The binder covers a surface of large ribosomal subunit protein uL24 from Neorickettsia where strands and loops present a small hydrophobic patch, exposed backbone, and a border of lysines and arginines.

Target sequence: MKRIVSGDQVKVISGNEAGKVGVVRKVLYSSVGRRKEVYVIVSDVNVRRFVKKTQAGKKFDAKSYPIAVSNVALLAGDGFVSKVGFKLKDGTKKRIFKRTAEFV

The starting design, a helical minibinder of 78 residues: HSKKERKIIKEILEIIIDTLDSITDIVMQLREYFSIKLKKEKSKKNKKIIKIILRILKIIQHTLDDITDILEEILEAV

This is the structural model for those sequences.
Amino acid sequence: MKRIVSGDQVKVISGNEAGKVGVVRKVLYSSVGRRKEVYVIVSDVNVRRFVKKTQAGKKFDAKSYPIAVSNVALLAGDGFVSKVGFKLKDGTKKRIFKRTAEFV
Amino acid sequence: HSKKERKIIKEILEIIIDTLDSITDIVMQLREYFSIKLKKEKSKKNKKIIKIILRILKIIQHTLDDITDILEEILEAV
């Protein structure tokens, strides 16, 4: 079962971006090396600026770069982070905020 | 096991899991706190100490998550 998916509101709990909140735009799965790594791209978090050449000249742009999923946590409706749990609803496992027992 | 024994085992497992989840919530808050503190710290010695604390907290959180996952698998089987 996937714990963090696109559309989730998350808070960064470690690294240079710690304390920032954003929405997960994409979840990236990697099996490079001996461990599987999961990364997320979070809107307006871990932004790097760059120059892009166009036919009209130079353009400045920005892009959010991947963060390890272990450095983010799901943000519950009360404004605090929570672990992800699962509970059956209508015969289907659904994600819950473990701390509050509310459905995500 | 008898129905009564399974109920008691289930209740004990639920208490342990709830306790581990509460500790994990605290660890996640501590990781955020020390990560922010590291960014503001200017002393090379203090930065090294904070980095060690963060490494330990990450290991603790990973261990708590692993233990919790195992206990939840056992709970599901009861």

Every interface here is a computed model, and every binding effect is predicted from it, not measured. Edited residues belong to the binder, and the partners they contact belong to the target.

What follows from changing aspartate 25 to glutamate and glutamate 32 to leucine in the first helix? Asp25 grazes Ser82, Lys83 and Arg99, while Glu32 pairs with Lys11 and lies against Ile13 and Gly19.

Prediction: Computed binding goes up, and this mutant becomes the running best. Glu25 hydrogen-bonds to the Lys83 backbone, and Leu32 meets Lys11, Ile13 and Ala18. Longer reach, added hydrophobic contact or both may contribute.

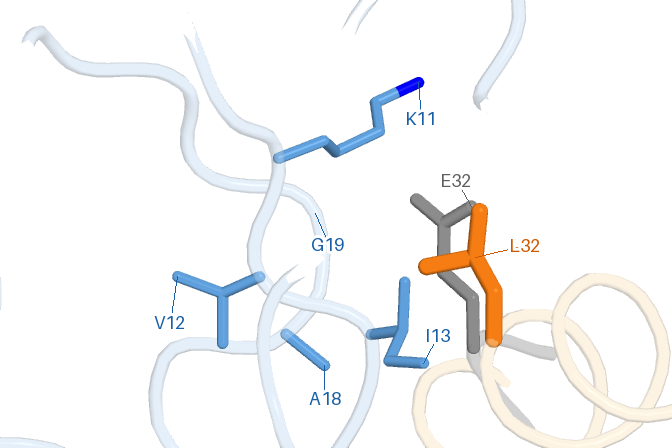
Glutamate 32 to leucine near Lys11, Ile13 and Ala18, with the old side chain gray, the new one orange and target residues blue. The close-ups each come from a single predicted structure, whose polar contacts are dashed; only those that persist from model to model count as bonds in the text.

How about glutamate 25 to leucine with arginine 31 to lysine? Glu25 holds the Lys83 backbone; Arg31 rests on Ile13 and hydrogen-bonds to Asn71 and the Ser70 backbone.

Prediction: Predicted affinity hardly moves, so the running best stands. Lys31 makes only glancing contact, a loss perhaps offset by Leu25 settling against Ser82 and Arg99.

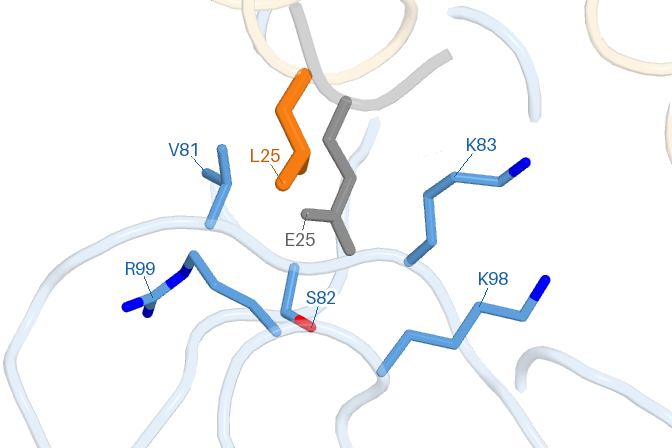
Glutamate 25 to leucine, beside target Ser82, Lys83 and Arg99.

What if we change arginine 31 to glycine and, in the second helix, glutamate 76 to lysine? Arg31 bonds to Ser70 and Asn71, and Glu76 forms a salt bridge with Lys93.

Prediction: The mutant underperforms in silico. Those interactions vanish, and binder Lys58 takes over the bonds to Ser70 and Asn71, apparently without fully compensating.

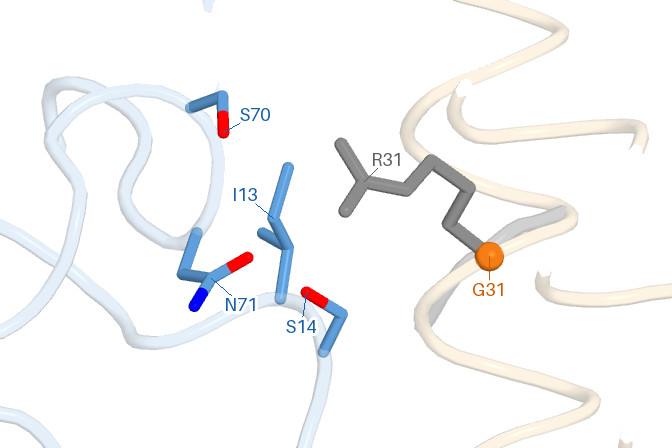
Arginine 31 to glycine, with target Ile13, Ser70 and Asn71.

What comes of aspartate 21 to glutamate plus serine 35 to threonine? Asp21 bridges Lys83 and Lys98, and Ser35 hydrogen-bonds to the Ile13 backbone.

Prediction: Predicted binding is far weaker, and the binder cannot be placed reliably. Each edit adds just one carbon, suggesting a tight fit at one site or both.

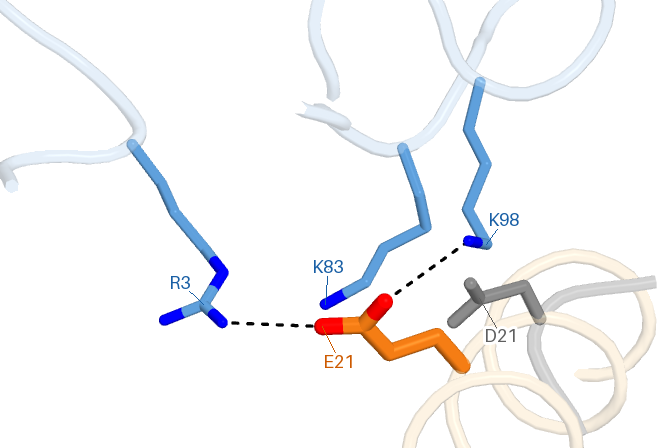
Aspartate 21 to glutamate, near target Lys83 and Lys98.

And leucine 32 to methionine with serine 35 to arginine? Both current residues bond to the Ile13 backbone, Leu32 through its own backbone.

Prediction: Computed binding goes down sharply. No trustworthy arrangement emerges, so crowding by the bulky arginine is only a guess.

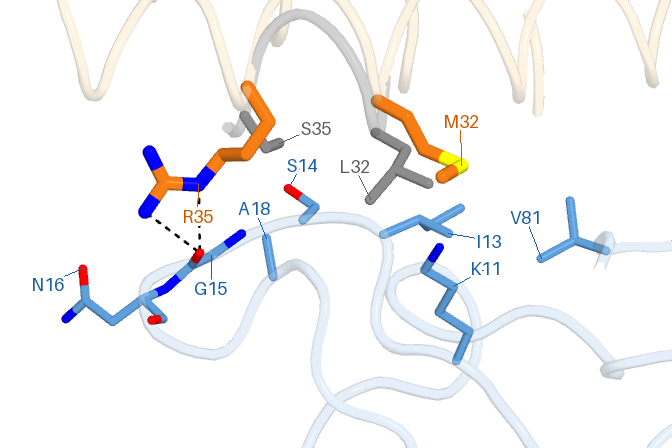
Serine 35 to arginine and leucine 32 to methionine, around target Ile13, Ser14 and Ala18.

Where do lysine 39 to glutamine and glutamate 76 to aspartate take us? Lys39 bonds to the Ala18 backbone, and Glu76 pairs with Lys93.

Prediction: Predicted affinity increases, and both edits are kept. Gln39 bonds to the backbone of Gly15, Asn16 and Ala18, while Asp76 scarcely reaches Lys93. An amide both donates and accepts hydrogen bonds, which plausibly suits this loop.

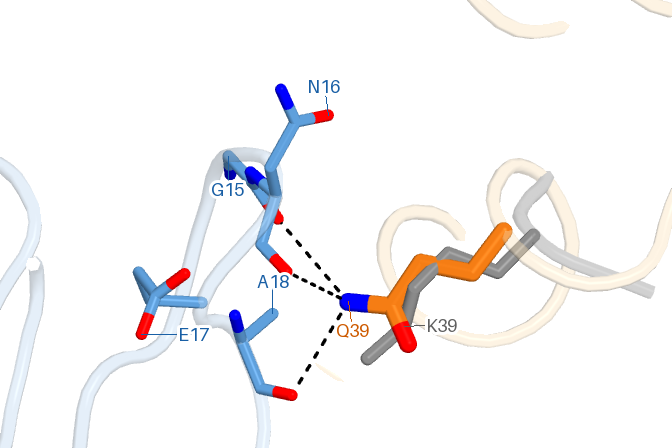
Lysine 39 to glutamine, beside target Gly15, Asn16 and Ala18.

What would you expect from isoleucine 36 to alanine and glutamine 61 to serine? Ile36 brushes Ala18 and Gly19, and Gln61 brushes Ile13.

Prediction: The pair is expected to hurt greatly. Neither replacement keeps a contact, binder Met28 leaves Ile13, and binder Leu32 loses its backbone bond there. The original residues may help seat their neighbours.

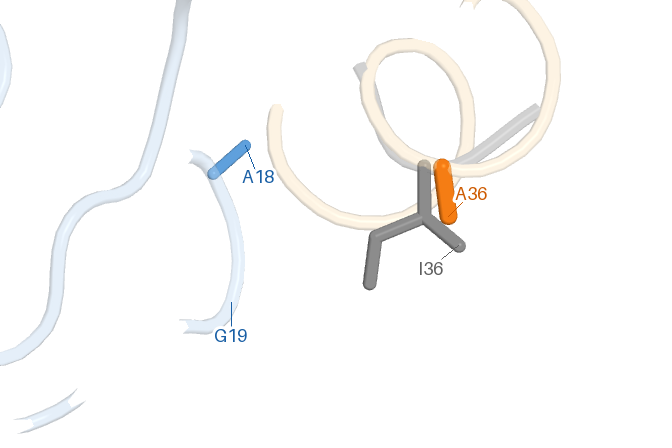
Isoleucine 36 to alanine, near target Ala18 and Gly19.

How does a mutant fare with serine 22 to alanine, methionine 28 to tyrosine and histidine 62 to aspartate? Of these, only Met28 has steady partners, Ile13 and Val81.

Prediction: It outperforms the running best in silico and replaces it. Tyr28 spans Ile13, Ala73, Val81 and Lys83, and binder Glu25 gains a bond to Ser82. Ala22 makes no lasting contact and Asp62 skims Arg35, so the broad ring is the likeliest contributor, though it is not tested alone.

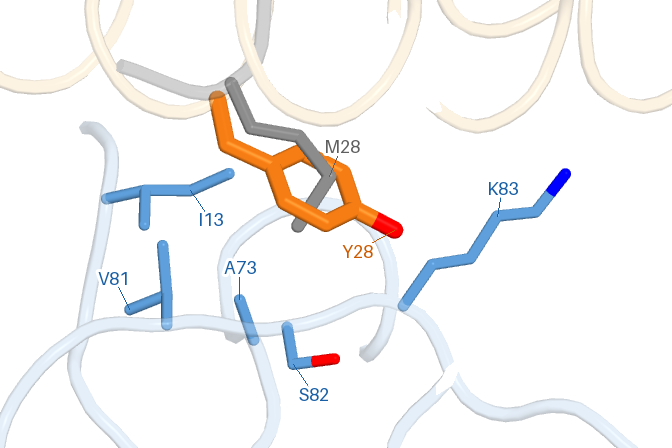
Methionine 28 to tyrosine, among target Ile13, Ala73, Val81 and Lys83.

What of tyrosine 28 to methionine together with arginine 31 to methionine? Tyr28 covers the hydrophobic patch, and Arg31 now bonds to Ser14, Ser70 and Asn71.

Prediction: Predicted affinity decreases steeply. Met28 misses Ala73, and Met31 makes none of arginine's hydrogen bonds. Both losses probably count.

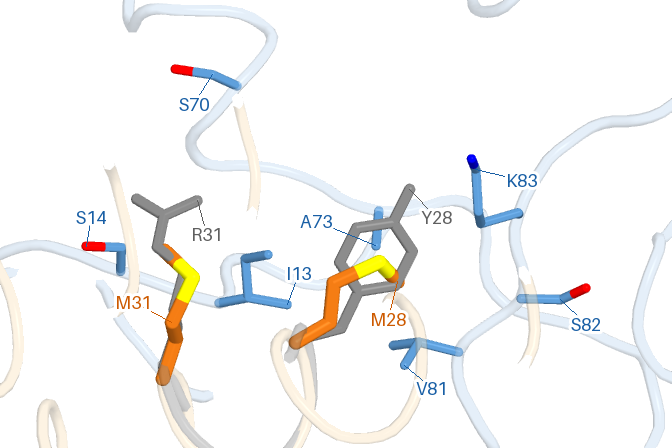
Tyrosine 28 and arginine 31 each to methionine, with target Ile13, Ser14, Ala73 and Val81.

What happens with isoleucine 17 to aspartate and aspartate 76 to glutamate? Ile17 lightly touches Lys98, and Asp76 by now pairs with Lys93.

Prediction: Computed binding goes down, although both new acids form salt bridges with those lysines. Binder Asp18 loses Lys98 and binder Glu25 loses its Ser82 bond, so the new pairing may merely displace others.

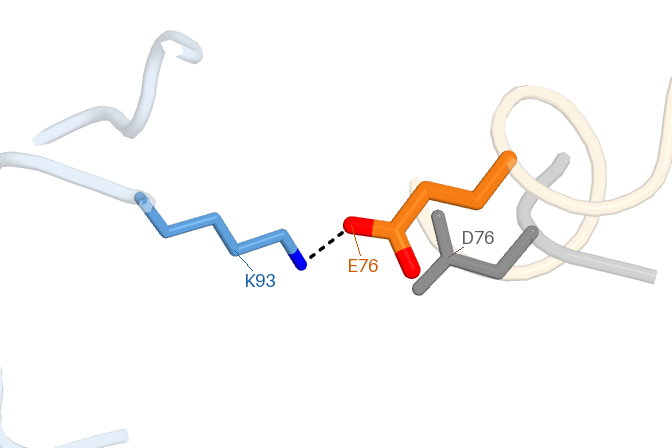
Aspartate 76 to glutamate, beside target Lys93.

How would you judge serine 35 to threonine with lysine 58 to tyrosine? Ser35 sits against Ser14 and bonds to Ile13, while Lys58 grazes Ser70 and Asn71.

Prediction: Predicted binding is much weaker, with no dependable placement. Threonine 35 has accompanied this result before, hinting that its branch fits poorly, but the tyrosine could share the blame.

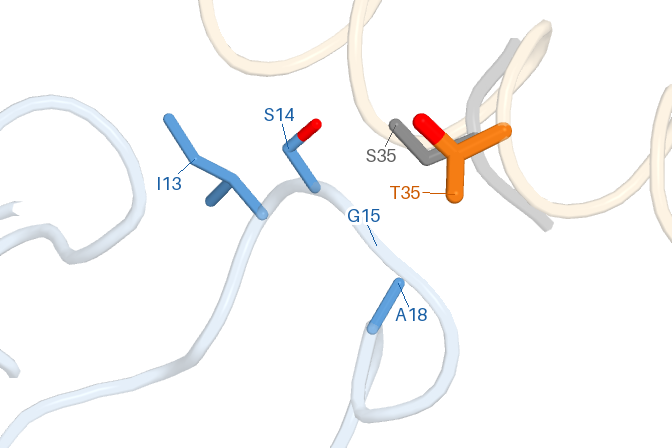
Serine 35 to threonine, near target Ile13 and Ser14.

What if we swap glutamate 25 to serine and leucine 32 to asparagine? Glu25 engages Ser82, Lys83 and Arg99, and Leu32 covers Ile13 and Ala18.

Prediction: This mutant underperforms badly in silico, leaving the complex too uncertain to read. Shorter reach and a polar group on a hydrophobic surface are possible causes.

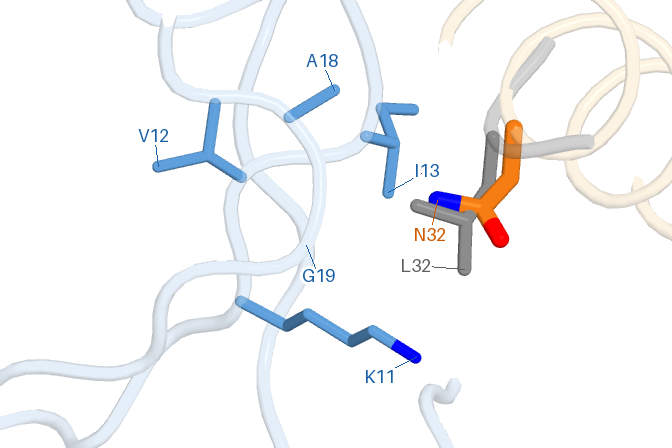
Leucine 32 to asparagine, by target Ile13 and Ala18.

Does it matter if we change lysine 10 to arginine and glutamine 29 to glutamate? Neither has a steady partner on the target.

Prediction: Predicted binding is stronger, and both edits carry forward. Glu29 leans on Val81, while Arg10 stays out of contact. Added negative charge may suit this basic surface, but the contacts explain little.

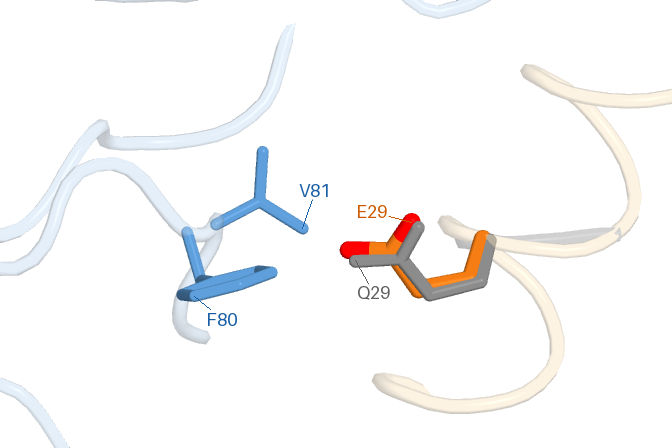
Glutamine 29 to glutamate, beside target Phe80 and Val81.

What about tyrosine 28 to methionine, glutamate 41 to threonine and aspartate 62 to histidine? Tyr28 stretches from Ile13 to Lys83, Glu41 sits in a loop without target contact, and Asp62 skims Ser70.

Prediction: Together they are expected to hurt. Met28 keeps the hydrophobic patch but misses Lys83, Thr41 and His62 have no steady partners, and binder Arg31 and Gln61 lose bonds to Ser14 and Ser70 respectively. This again suggests the ring is useful.

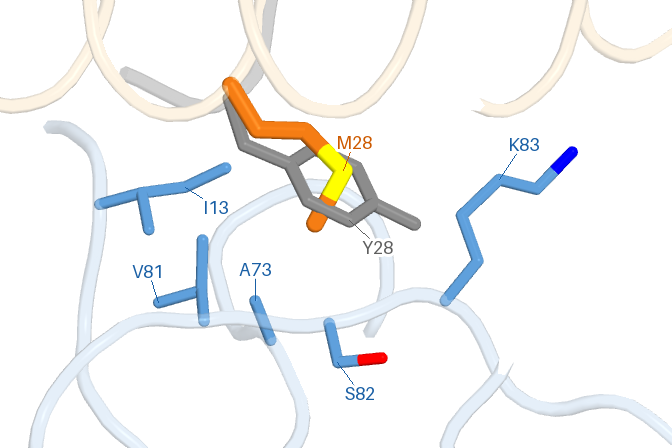
Tyrosine 28 to methionine, with target Ile13, Ala73, Val81 and Lys83.

How do lysine 58 to histidine and aspartate 69 to serine play out? Lys58 lies at the fringe of Ser70 and Asn71, and Asp69 pairs with Arg3.

Prediction: Computed binding stays about level, and neither edit is kept. His58 gains a hydrogen bond to Ser70, possibly balancing the lost salt bridge.

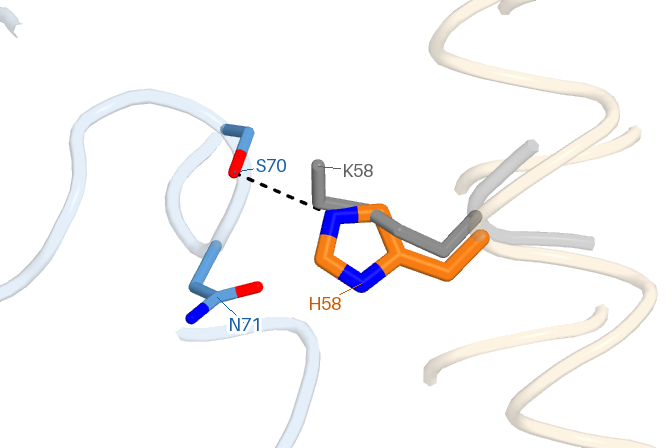
Lysine 58 to histidine, near target Ser70 and Asn71.

And arginine 31 to glutamine with lysine 58 to alanine? Arg31 bonds to Ser14, Ser70 and Asn71, and Lys58 brushes the latter two.

Prediction: Predicted affinity decreases. Gln31 retains only the packing against Ile13, Ala58 loses contact, and second-helix salt bridges to Arg3 and Lys83 disappear. Glutamine may be too short to replace arginine's bonds.

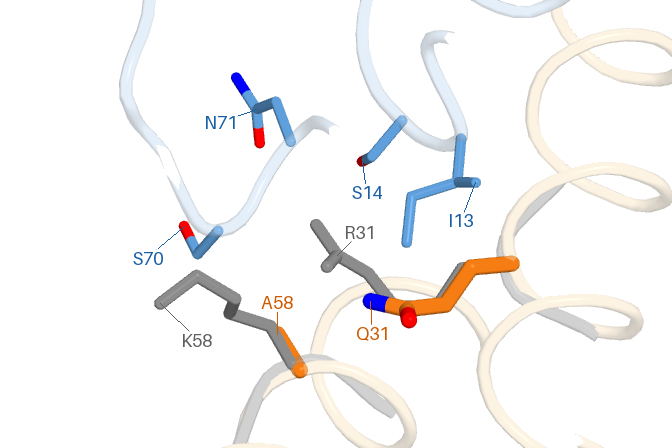
Arginine 31 to glutamine and lysine 58 to alanine, around target Ile13, Ser14, Ser70 and Asn71.

What results from aspartate 69 to asparagine, glutamate 72 to aspartate and aspartate 76 to serine? The first two pair with Arg3, the third with Lys93.

Prediction: Predicted binding is essentially unchanged, and the running best stays. Asn69 and Asp72 still hold Arg3. The Lys93 bridge goes, as does the one from binder Asp65 to Lys83, so these pairs seem dispensable.

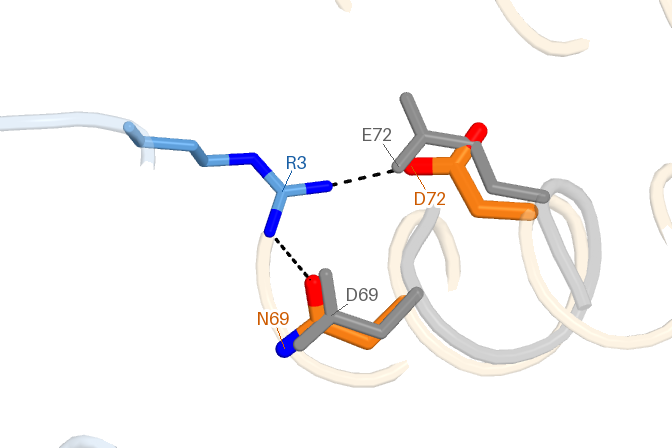
Glutamate 72 to aspartate and aspartate 69 to asparagine, beside target Arg3.

What do aspartate 21 to glutamate and aspartate 62 to glutamate bring? Asp21 bridges Lys83 and Lys98, while Asp62 just reaches Ser70.

Prediction: Computed binding goes far down. Glu21 touches both lysines but forms neither salt bridge, and Glu62 only grazes Arg35 and Ser70. Both mutants carrying Glu21 fare poorly, suggesting that length matters here as well as charge.

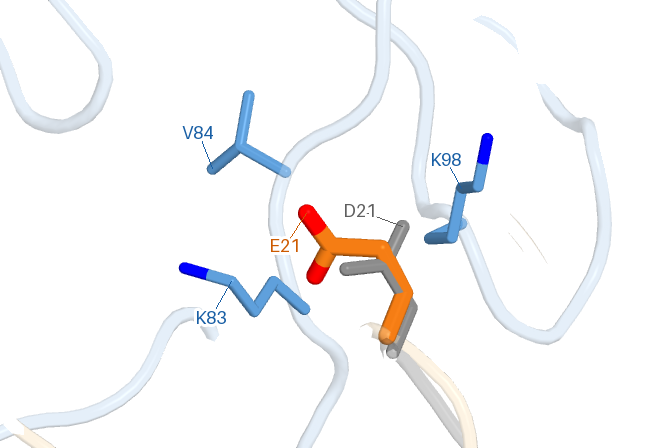
Aspartate 21 to glutamate, with target Lys83, Val84 and Lys98.

How about glutamate 29 to alanine, glutamine 61 to phenylalanine and aspartate 76 to valine? Their present partners are Val81, the Ser70 backbone and Lys93, respectively.

Prediction: The combination is expected to hurt substantially. Ala29 and Val76 lose contact, Phe61 cannot supply glutamine's hydrogen bond, and binder Asp18, Asp21 and Glu25 also shed interactions. The cost may be cumulative.

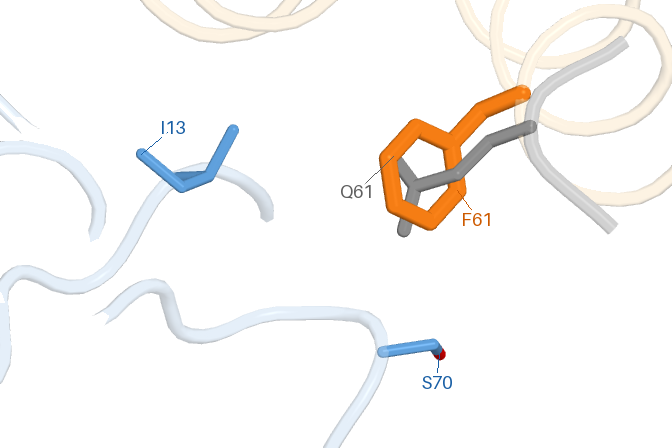
Glutamine 61 to phenylalanine, near target Ile13 and Ser70.

The best design overall is the mutant that adds Arg10 and Glu29 to the retained Ala22, Glu25, Tyr28, Leu32, Gln39, Asp62 and Asp76. Its predicted binding is far stronger than the starting design's, and its interface is modelled with confidence.

Final sequence: HSKKERKIIREILEIIIDTLDAITEIVYELRLYFSIKLQKEKSKKNKKIIKIILRILKIIQDTLDDITDILEEILDAV

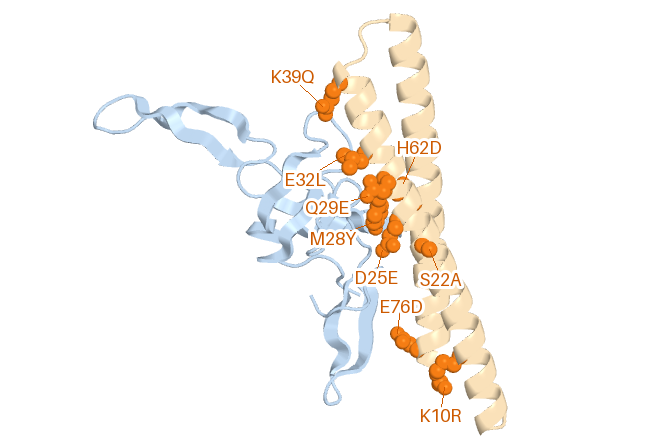
The final complex, with the target pale blue, the binder pale orange and side chains that differ from the start as orange spheres.

So what does this target want? Because edits come in groups, single positions are judged by inference, but the predictions favor an interface carried by the binder's first helix. Aromatic Tyr28 and aliphatic Leu32 cover the patch around target Ile13. A short acid at 21 bridges target Lys83 and Lys98, and a longer side chain at 25 reaches target Ser82 and Arg99. Binder Arg31, a small Ser35 and Gln39 supply hydrogen bonds to the target's loops, with Glu29, Ile36 and Gln61 also worth keeping.

The acids at binder positions 69, 72 and 76 appear more forgiving. The predictions argue against lengthening Asp21, enlarging Ser35, trading the ring at 28 for methionine, or removing the bonds of Arg31 without a compensating gain.